User: A lone tryptophan sits in a helix at this site on the headpiece (HP) domain of rat advillin. The binder is an antibody Fv.

Target sequence: ESGPKYYPVEVLLKSQDQELPEDVDPTKKENYLSERDFVSVFGITRGQFVSLPGWKQLQLKKEAGLF

Starting Fv: VH: QVQLVQSGAEVKKPGASVKVSCKASGYTFTYYLINWMRQAPGQGLEWMGWINVFVGAPKYADKFQGRVTFTLDTSISTAYMELSRLRSDDTAVYYCARQRPIVHRIDFYWGQGTLVTVSS VL: DVVMTQSPLSLPVTLGQPASISCRSSQSLEYYEGIYLLHWYLQKPGQSPQLLIYKASNRASGVPDRFSGSGSGTDFTLKISRVEAEDVGVYYCMQSLELPLTFGQGTKLEIK

Predicted starting complex, target first:
Amino acid sequence: ESGPKYYPVEVLLKSQDQELPEDVDPTKKENYLSERDFVSVFGITRGQFVSLPGWKQLQLKKEAGLF
Amino acid sequence: QVQLVQSGAEVKKPGASVKVSCKASGYTFTYYLINWMRQAPGQGLEWMGWINVFVGAPKYADKFQGRVTFTLDTSISTAYMELSRLRSDDTAVYYCARQRPIVHRIDFYWGQGTLVTVSS
Amino acid sequence: DVVMTQSPLSLPVTLGQPASISCRSSQSLEYYEGIYLLHWYLQKPGQSPQLLIYKASNRASGVPDRFSGSGSGTDFTLKISRVEAEDVGVYYCMQSLELPLTFGQGTKLEIK
């Protein structure tokens, strides 16, 4: 299978008991965002995000509803 | 109660710079984006960009890249927009607007606006 | 940039009559399966813009039910079933699918 798999934000906001796709790791939902969606959700690029300390990454995910 | 209070009106000459402040209260300043928009007289709204307050990272619309700078003073919950090399067509009301990181909802909370007049 | 085109640009309306405003985008605003990132704002005289409709058809909190939105793809409509004096102002559509965020030119609604 080629290429990373992306899901729309509305799909990723669901919990596991609310039909989150089985192939989504619920602890790493941000990995399923396209680059466009990542910037729209967090207001920063993926590169900027991954350079942050883990606690800041977690805080941003919580505020976006992707935790 | 959420408030965004902007600095007062400014009159500037072409070639000068202007710095508009936006003081936030009633919410946790670092949890939101601050957008900057402007509206020239008799014209529509134009998005200038945003700043992620938590990270301090700005994103500028291409049209303004190189002339606009967004900054923060988180100790006083204040965002700033500075526009340089002003021209007469920069005359506009400038707005700050708070936004949640989830862009799809687009639930801006707007400041009252700051009129900037650029004339010789 | 996504170009947003509104019509009409001026809309005089008799109190109590319906009003309709059209917004067309230069590309589809579909984000995902019937979700369109097209929003409507009202700027009353002397005020900041306020959200009326988000995602084409959802009324924002506190917005009266005489306001409704519809449309898909590139063509969207805001309707006011019965215009009231408080509805005077400039209406803008805005897209949030692509950066930069872009607004229509505005439709000035006036009571004639």

How do they meet?

Expert: That tryptophan, target Trp55, lies against heavy-chain Phe54, as do target Lys56, Gln59 and Leu60. More of CDR-H2 covers the target around Gly43, while the light chain reaches Pro8 through Glu10, Arg36 and Asp37. Numbering is sequential along each chain, and residues without a chain label belong to the target. Every structure here, and every gain, loss or tie, is computed rather than measured.

User: Call the best design so far the template. What does heavy-chain Val103Lys + His104Tyr do to it?

Expert: Computed binding goes down. In the template's CDR-H3, heavy-chain Val103 rests on Ser40 and heavy-chain His104 on Val9. The mutant has no reliable predicted placement, so neither replacement can be singled out.

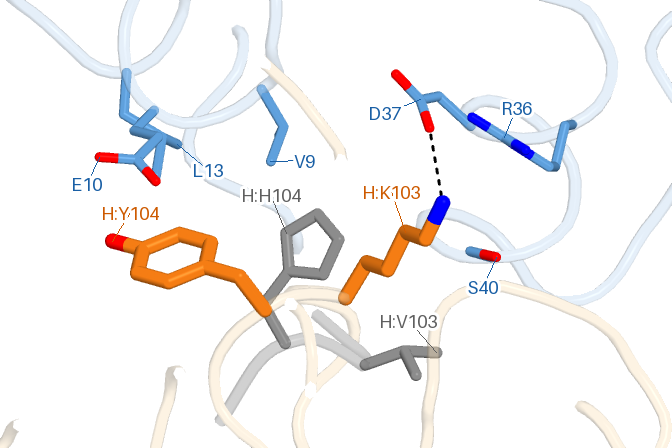
Heavy-chain Val103Lys + His104Tyr near target Val9, Glu10, Asp37 and Ser40, with old side chains gray, new ones orange and target residues blue. Here and below, any dashes link polar atoms that lie close in one sampled model; the text goes by what most predictions agree on, which may be fewer bonds.

User: And heavy-chain Val103Gln + light-chain Lys55Arg?

Expert: It ranks about level, and the template stays. The glutamine keeps the valine's contact with Ser40. The arginine loses the lysine's salt bridge from CDR-L2 to Glu10, but heavy-chain His104 gains a hydrogen bond to that glutamate and light-chain Tyr31 settles against Val9, which may compensate.

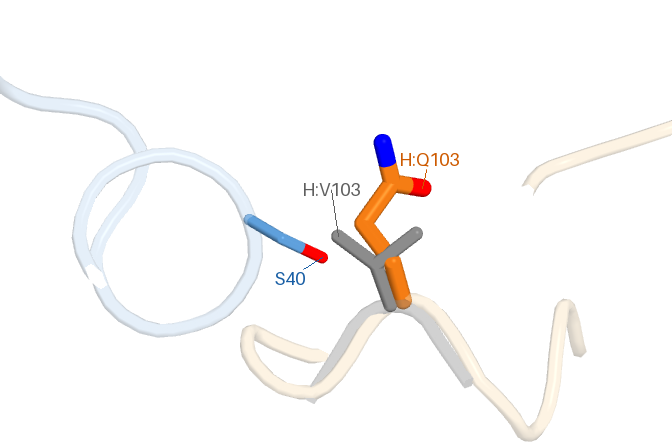
Heavy-chain Val103Gln beside target Ser40.

User: What about heavy-chain Trp50Leu + Val103Leu?

Expert: This mutant is far inferior by the score. In the template, heavy-chain Trp50 covers Val39 and Gly43 and hydrogen-bonds to the Gly43 backbone, while the valine touches Ser40. Leucine has neither the broad ring nor its hydrogen-bond donor. That is a plausible cost, although the mutant's pose is uncertain and both positions change.

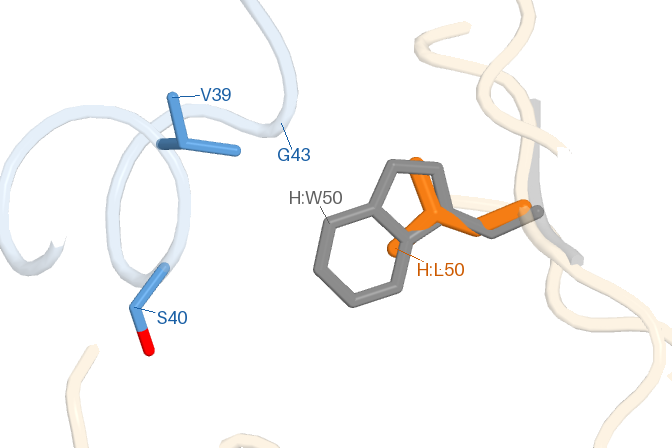
Heavy-chain Trp50Leu with target Val39, Ser40 and Gly43.

User: How does heavy-chain Tyr31Thr + Phe54Trp fare?

Expert: It ranks lower. The original CDR-H1 tyrosine lies on Gln59 and Glu63, next to the phenylalanine's patch of helix. Tryptophan may be too bulky for that patch, but there is no dependable structure to check this against.

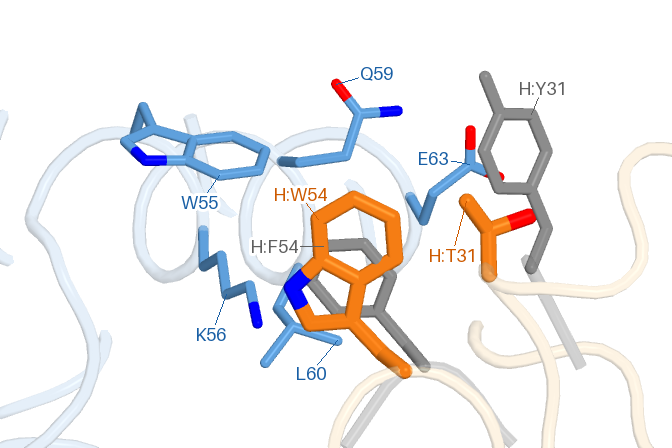
Heavy-chain Tyr31Thr + Phe54Trp with target Trp55, Lys56, Gln59, Leu60 and Glu63.

User: Heavy-chain Asn52Met + light-chain Glu98Gln?

Expert: The pair is computed to be unfavorable. The template's asparagine hydrogen-bonds to the Phe42 backbone and touches Ile44, and its CDR-L3 glutamate forms a salt bridge with Arg36. The new contacts are unresolved, but methionine's side chain cannot donate that bond and glutamine lacks the charge, so either could matter.

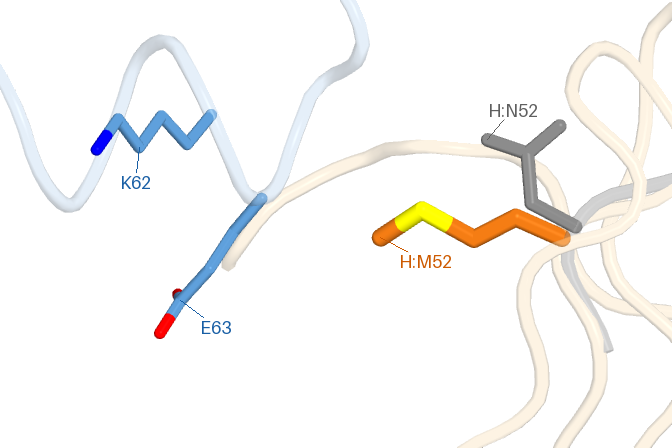
Heavy-chain Asn52Met with target Lys62 and Glu63, the old binder overlaid on the new pose.

User: What happens with heavy-chain Tyr31Arg + light-chain Tyr31Met?

Expert: Computed binding goes down sharply, and no convincing pose emerges. Besides changing the heavy-chain ring on Gln59 and Glu63, this removes a CDR-L1 tyrosine that lies against Pro8 and Asp37 and hydrogen-bonds to Asp37 and the Val9 backbone. Methionine probably cannot stand in for that combination of ring and hydroxyl.

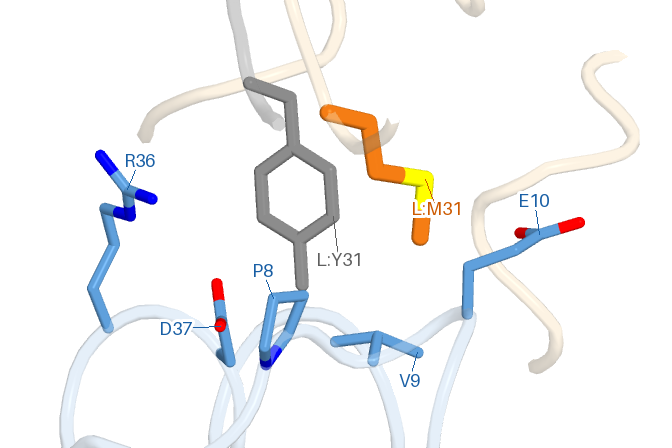
Light-chain Tyr31Met with target Pro8, Val9, Glu10, Arg36 and Asp37.

User: And heavy-chain Phe54Leu + His104Arg?

Expert: It is inferior by the score, so the starting Fv remains the template. Leucine keeps Gln59 and Leu60 but no longer reaches Trp55 or Lys56. The arginine trades the histidine's Val9 contact for a salt bridge to Asp37, which puts it near the positive Arg36. Reduced coverage and repulsion may outweigh the gains, which also include heavy-chain Arg100 pairing with Glu63 and light-chain Tyr32 bonding to Glu10.

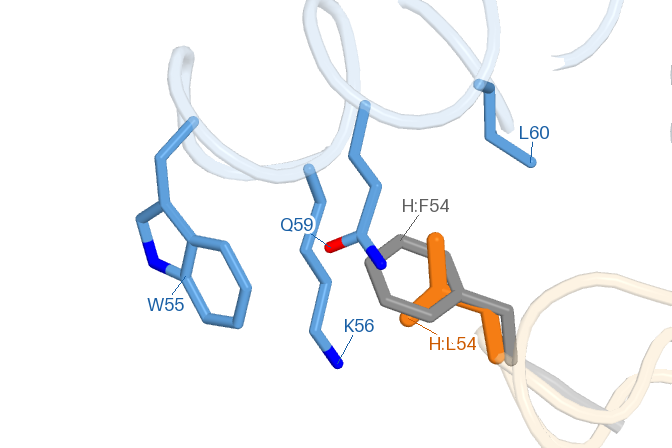
Heavy-chain Phe54Leu with target Trp55, Lys56, Gln59 and Leu60.

User: What about heavy-chain Tyr31Ser + Ile102Val?

Expert: It ranks slightly higher and becomes the template. Serine gives up the tyrosine's packing and only grazes Glu63. In CDR-H3, valine sits against Ala64, where isoleucine merely brushes Val41 and Ala64. The shorter branch may fit more neatly, but the contacts do not clearly explain the small gain.

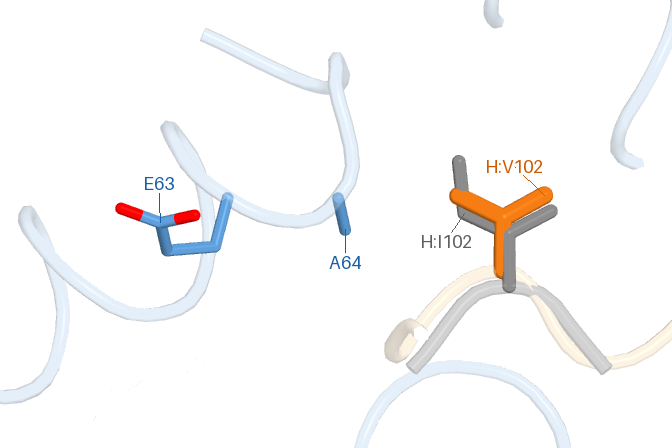
Heavy-chain Ile102Val near target Glu63 and Ala64.

User: How does heavy-chain Pro101Arg + Val102Gly + His104Tyr compare?

Expert: Computed binding goes up greatly, and all three replacements carry forward. Where proline only skims the surface, arginine lies on Phe42 and forms a salt bridge with Glu63. Glycine gives up Ala64 but makes a backbone-to-backbone hydrogen bond with Ser40. Tyrosine exchanges the histidine's Val9 contact for packing and a hydrogen bond at Glu10.

Heavy-chain Val103 now meets Val9 and Asp37, while heavy-chain Leu33 leaves Gly43 and light-chain Lys55 loses its bridge to Glu10. Removing proline and adding glycine frees the backbone, so the loop may be reseating as a whole; no single replacement can take the credit.

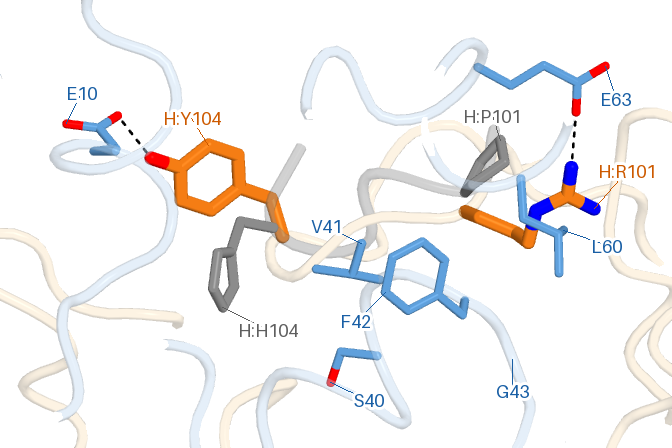
Heavy-chain Pro101Arg + His104Tyr with target Glu10, Ser40, Phe42, Leu60 and Glu63.

User: And heavy-chain Ala57Ile + Arg105Ala?

Expert: This mutant is superior by the score and is the new template. In CDR-H2, isoleucine rests on Ile44 and Gln48, which alanine scarcely reaches. Trimming the CDR-H3 arginine removes its hydrogen bond to Ser40. Heavy-chain Ser31 also loses a hydrogen bond to Glu63, and heavy-chain Tyr104 its packing on Glu10. The added nonpolar contact plausibly outweighs these losses, though it is not tested alone.

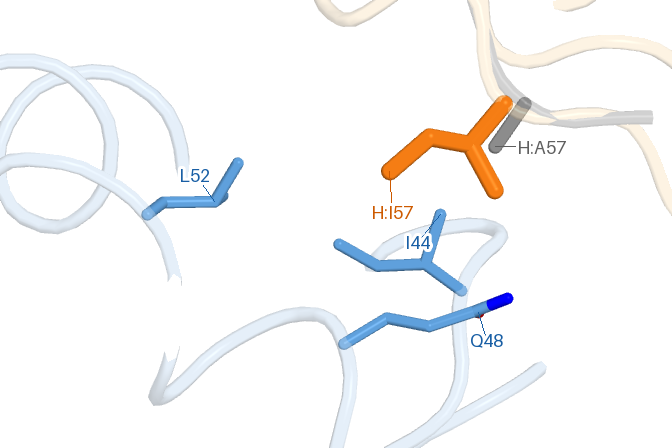
Heavy-chain Ala57Ile with target Ile44, Gln48 and Leu52.

User: What does heavy-chain Asn52Ile + Phe54Glu do?

Expert: It is computed to be strongly unfavorable, with no trustworthy pose. Isoleucine cannot make the asparagine's bond to the Phe42 backbone, and glutamate puts a charge where a ring covers Trp55 and Leu60. Both are likely costs, even with the positive Lys56 nearby.

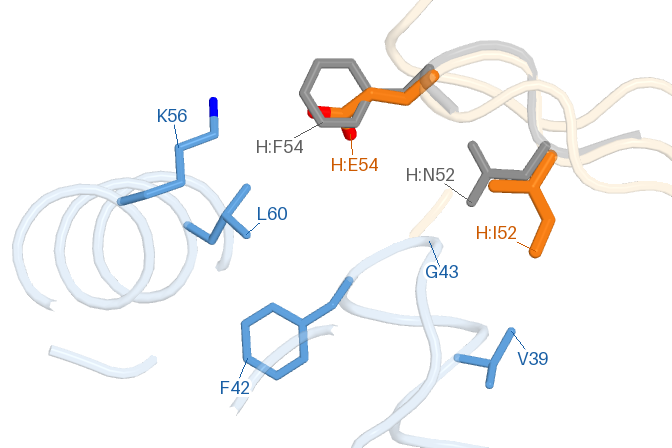
Heavy-chain Asn52Ile + Phe54Glu with target Phe42, Gly43, Lys56 and Leu60, the old binder overlaid on the new pose.

User: Heavy-chain Asn52Ile + heavy-chain Arg101Asn + light-chain Tyr31Ser?

Expert: That ranks far lower. It removes the side chains that bond to the Phe42 backbone, pair with Glu63, and span Pro8, Val9 and Asp37. The mutant cannot be placed reliably, perhaps because several anchors go at once.

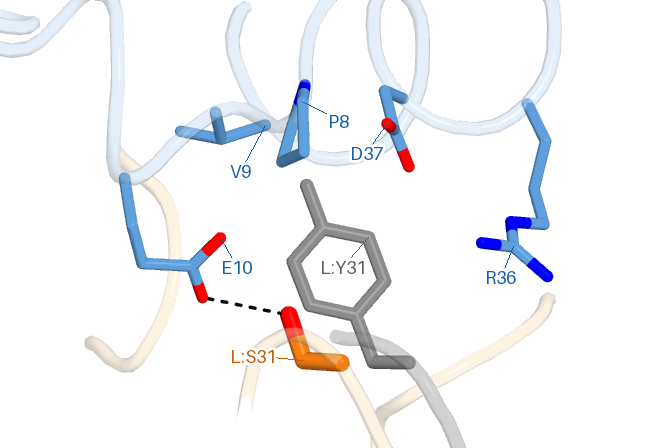
Light-chain Tyr31Ser with target Pro8, Val9, Glu10, Arg36 and Asp37.

User: What about heavy-chain Asn52Trp + light-chain Leu97Trp + light-chain Glu98Trp?

Expert: Computed binding goes down steeply. Large rings replace the compact asparagine by Phe42 and Ile44, along with the leucine and glutamate that engage Arg36. Crowding or lost polar bonds could be responsible, but the modelled arrangement is too uncertain to say.

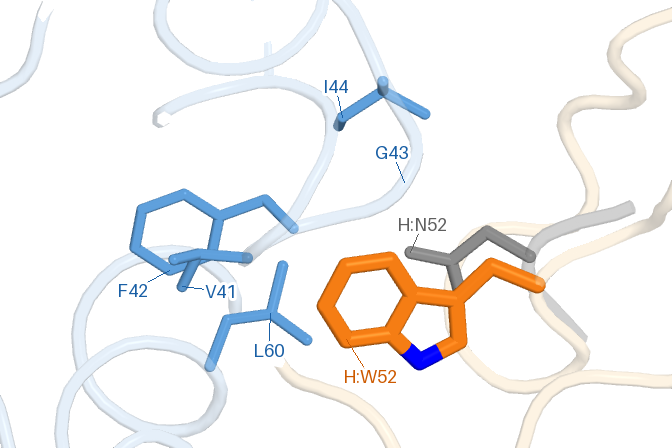
Heavy-chain Asn52Trp with target Val41, Phe42, Gly43, Ile44 and Leu60.

User: And heavy-chain Arg100Lys + heavy-chain Val103Leu + light-chain Glu33Lys?

Expert: The effect is computed to be roughly neutral, so the template stays. Neither position that becomes lysine holds a steady target contact before or after. Leucine keeps the valine's Val9 contact but loses Asp37. Small shifts elsewhere appear to cancel: heavy-chain Leu33 regains Gly43, for example, while heavy-chain Trp50 leaves Val39.

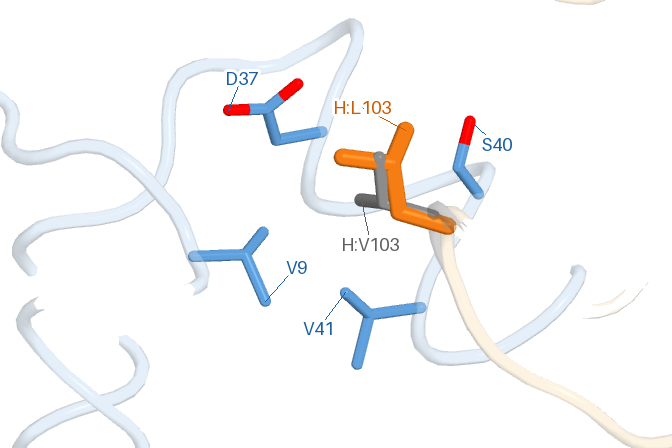
Heavy-chain Val103Leu with target Val9, Asp37, Ser40 and Val41.

User: How does light-chain Leu97Tyr + Glu98Tyr fare?

Expert: Computed binding is about unchanged, and the template is kept. The leucine's packing and the glutamate's salt bridge with Arg36 disappear. Instead, the backbones of light-chain Ser96 and light-chain Tyr97 hydrogen-bond to that arginine, and light-chain Leu99 rests against it, which may make up the difference. Heavy-chain Lys59 also loses touch with Val39.

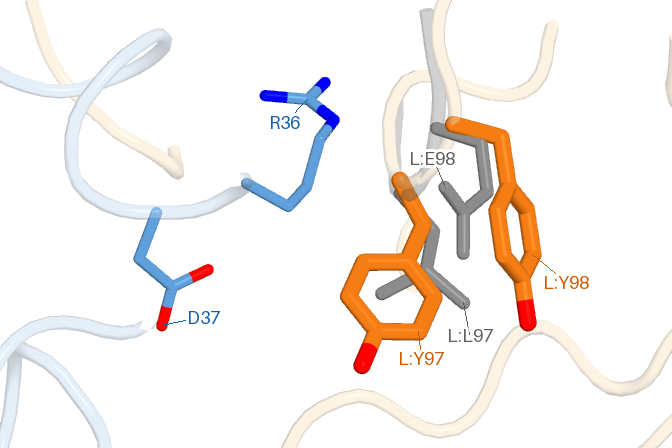
Light-chain Leu97Tyr + Glu98Tyr with target Arg36 and Asp37.

User: Which design is best overall?

Expert: The one carrying heavy-chain Tyr31Ser + Ala57Ile + Pro101Arg + Ile102Gly + His104Tyr + Arg105Ala, with the light chain unchanged. It ranks far higher than the start, and its interface is predicted with confidence.

Final Fv: VH: QVQLVQSGAEVKKPGASVKVSCKASGYTFTSYLINWMRQAPGQGLEWMGWINVFVGIPKYADKFQGRVTFTLDTSISTAYMELSRLRSDDTAVYYCARQRRGVYAIDFYWGQGTLVTVSS VL: DVVMTQSPLSLPVTLGQPASISCRSSQSLEYYEGIYLLHWYLQKPGQSPQLLIYKASNRASGVPDRFSGSGSGTDFTLKISRVEAEDVGVYYCMQSLELPLTFGQGTKLEIK

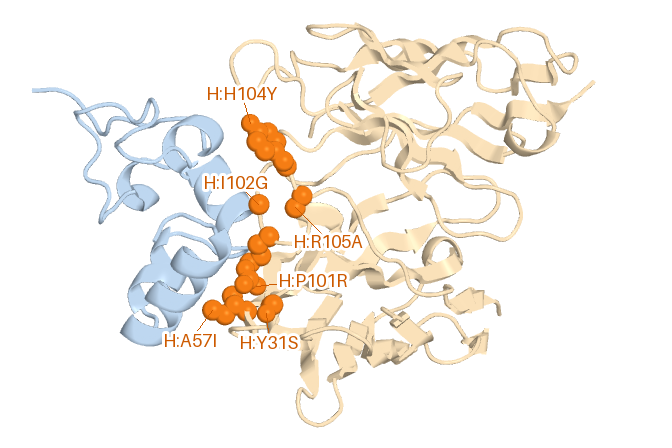
The whole final complex, target pale blue and binder pale orange, with side chains that differ from the start as orange spheres.

User: What does this target want from a binder?

Expert: In CDR-H2, the predictions favor heavy-chain Trp50 over Gly43, a small hydrogen-bond donor at heavy-chain Asn52, and heavy-chain Phe54 against the Trp55 helix, with nonpolar heavy-chain Ile57 reaching Ile44. In CDR-H3, they favor a combination: heavy-chain Arg101 for Glu63, heavy-chain Gly102 for the Ser40 backbone, valine or leucine at heavy-chain 103 for Val9, and heavy-chain Tyr104 for Glu10. Light-chain Tyr31 supplies a ring and hydroxyl between Val9 and Asp37, while Arg36 accepts either a salt bridge or backbone hydrogen bonds from CDR-L3.

The predictions argue against shrinking heavy-chain Trp50 or light-chain Tyr31, putting hydrophobic bulk at heavy-chain Asn52, or exchanging heavy-chain Phe54 for a smaller, larger or acidic side chain. Each warning rests on combined replacements, but together they favor keeping those anchors and adding contact where the loops only skim the target.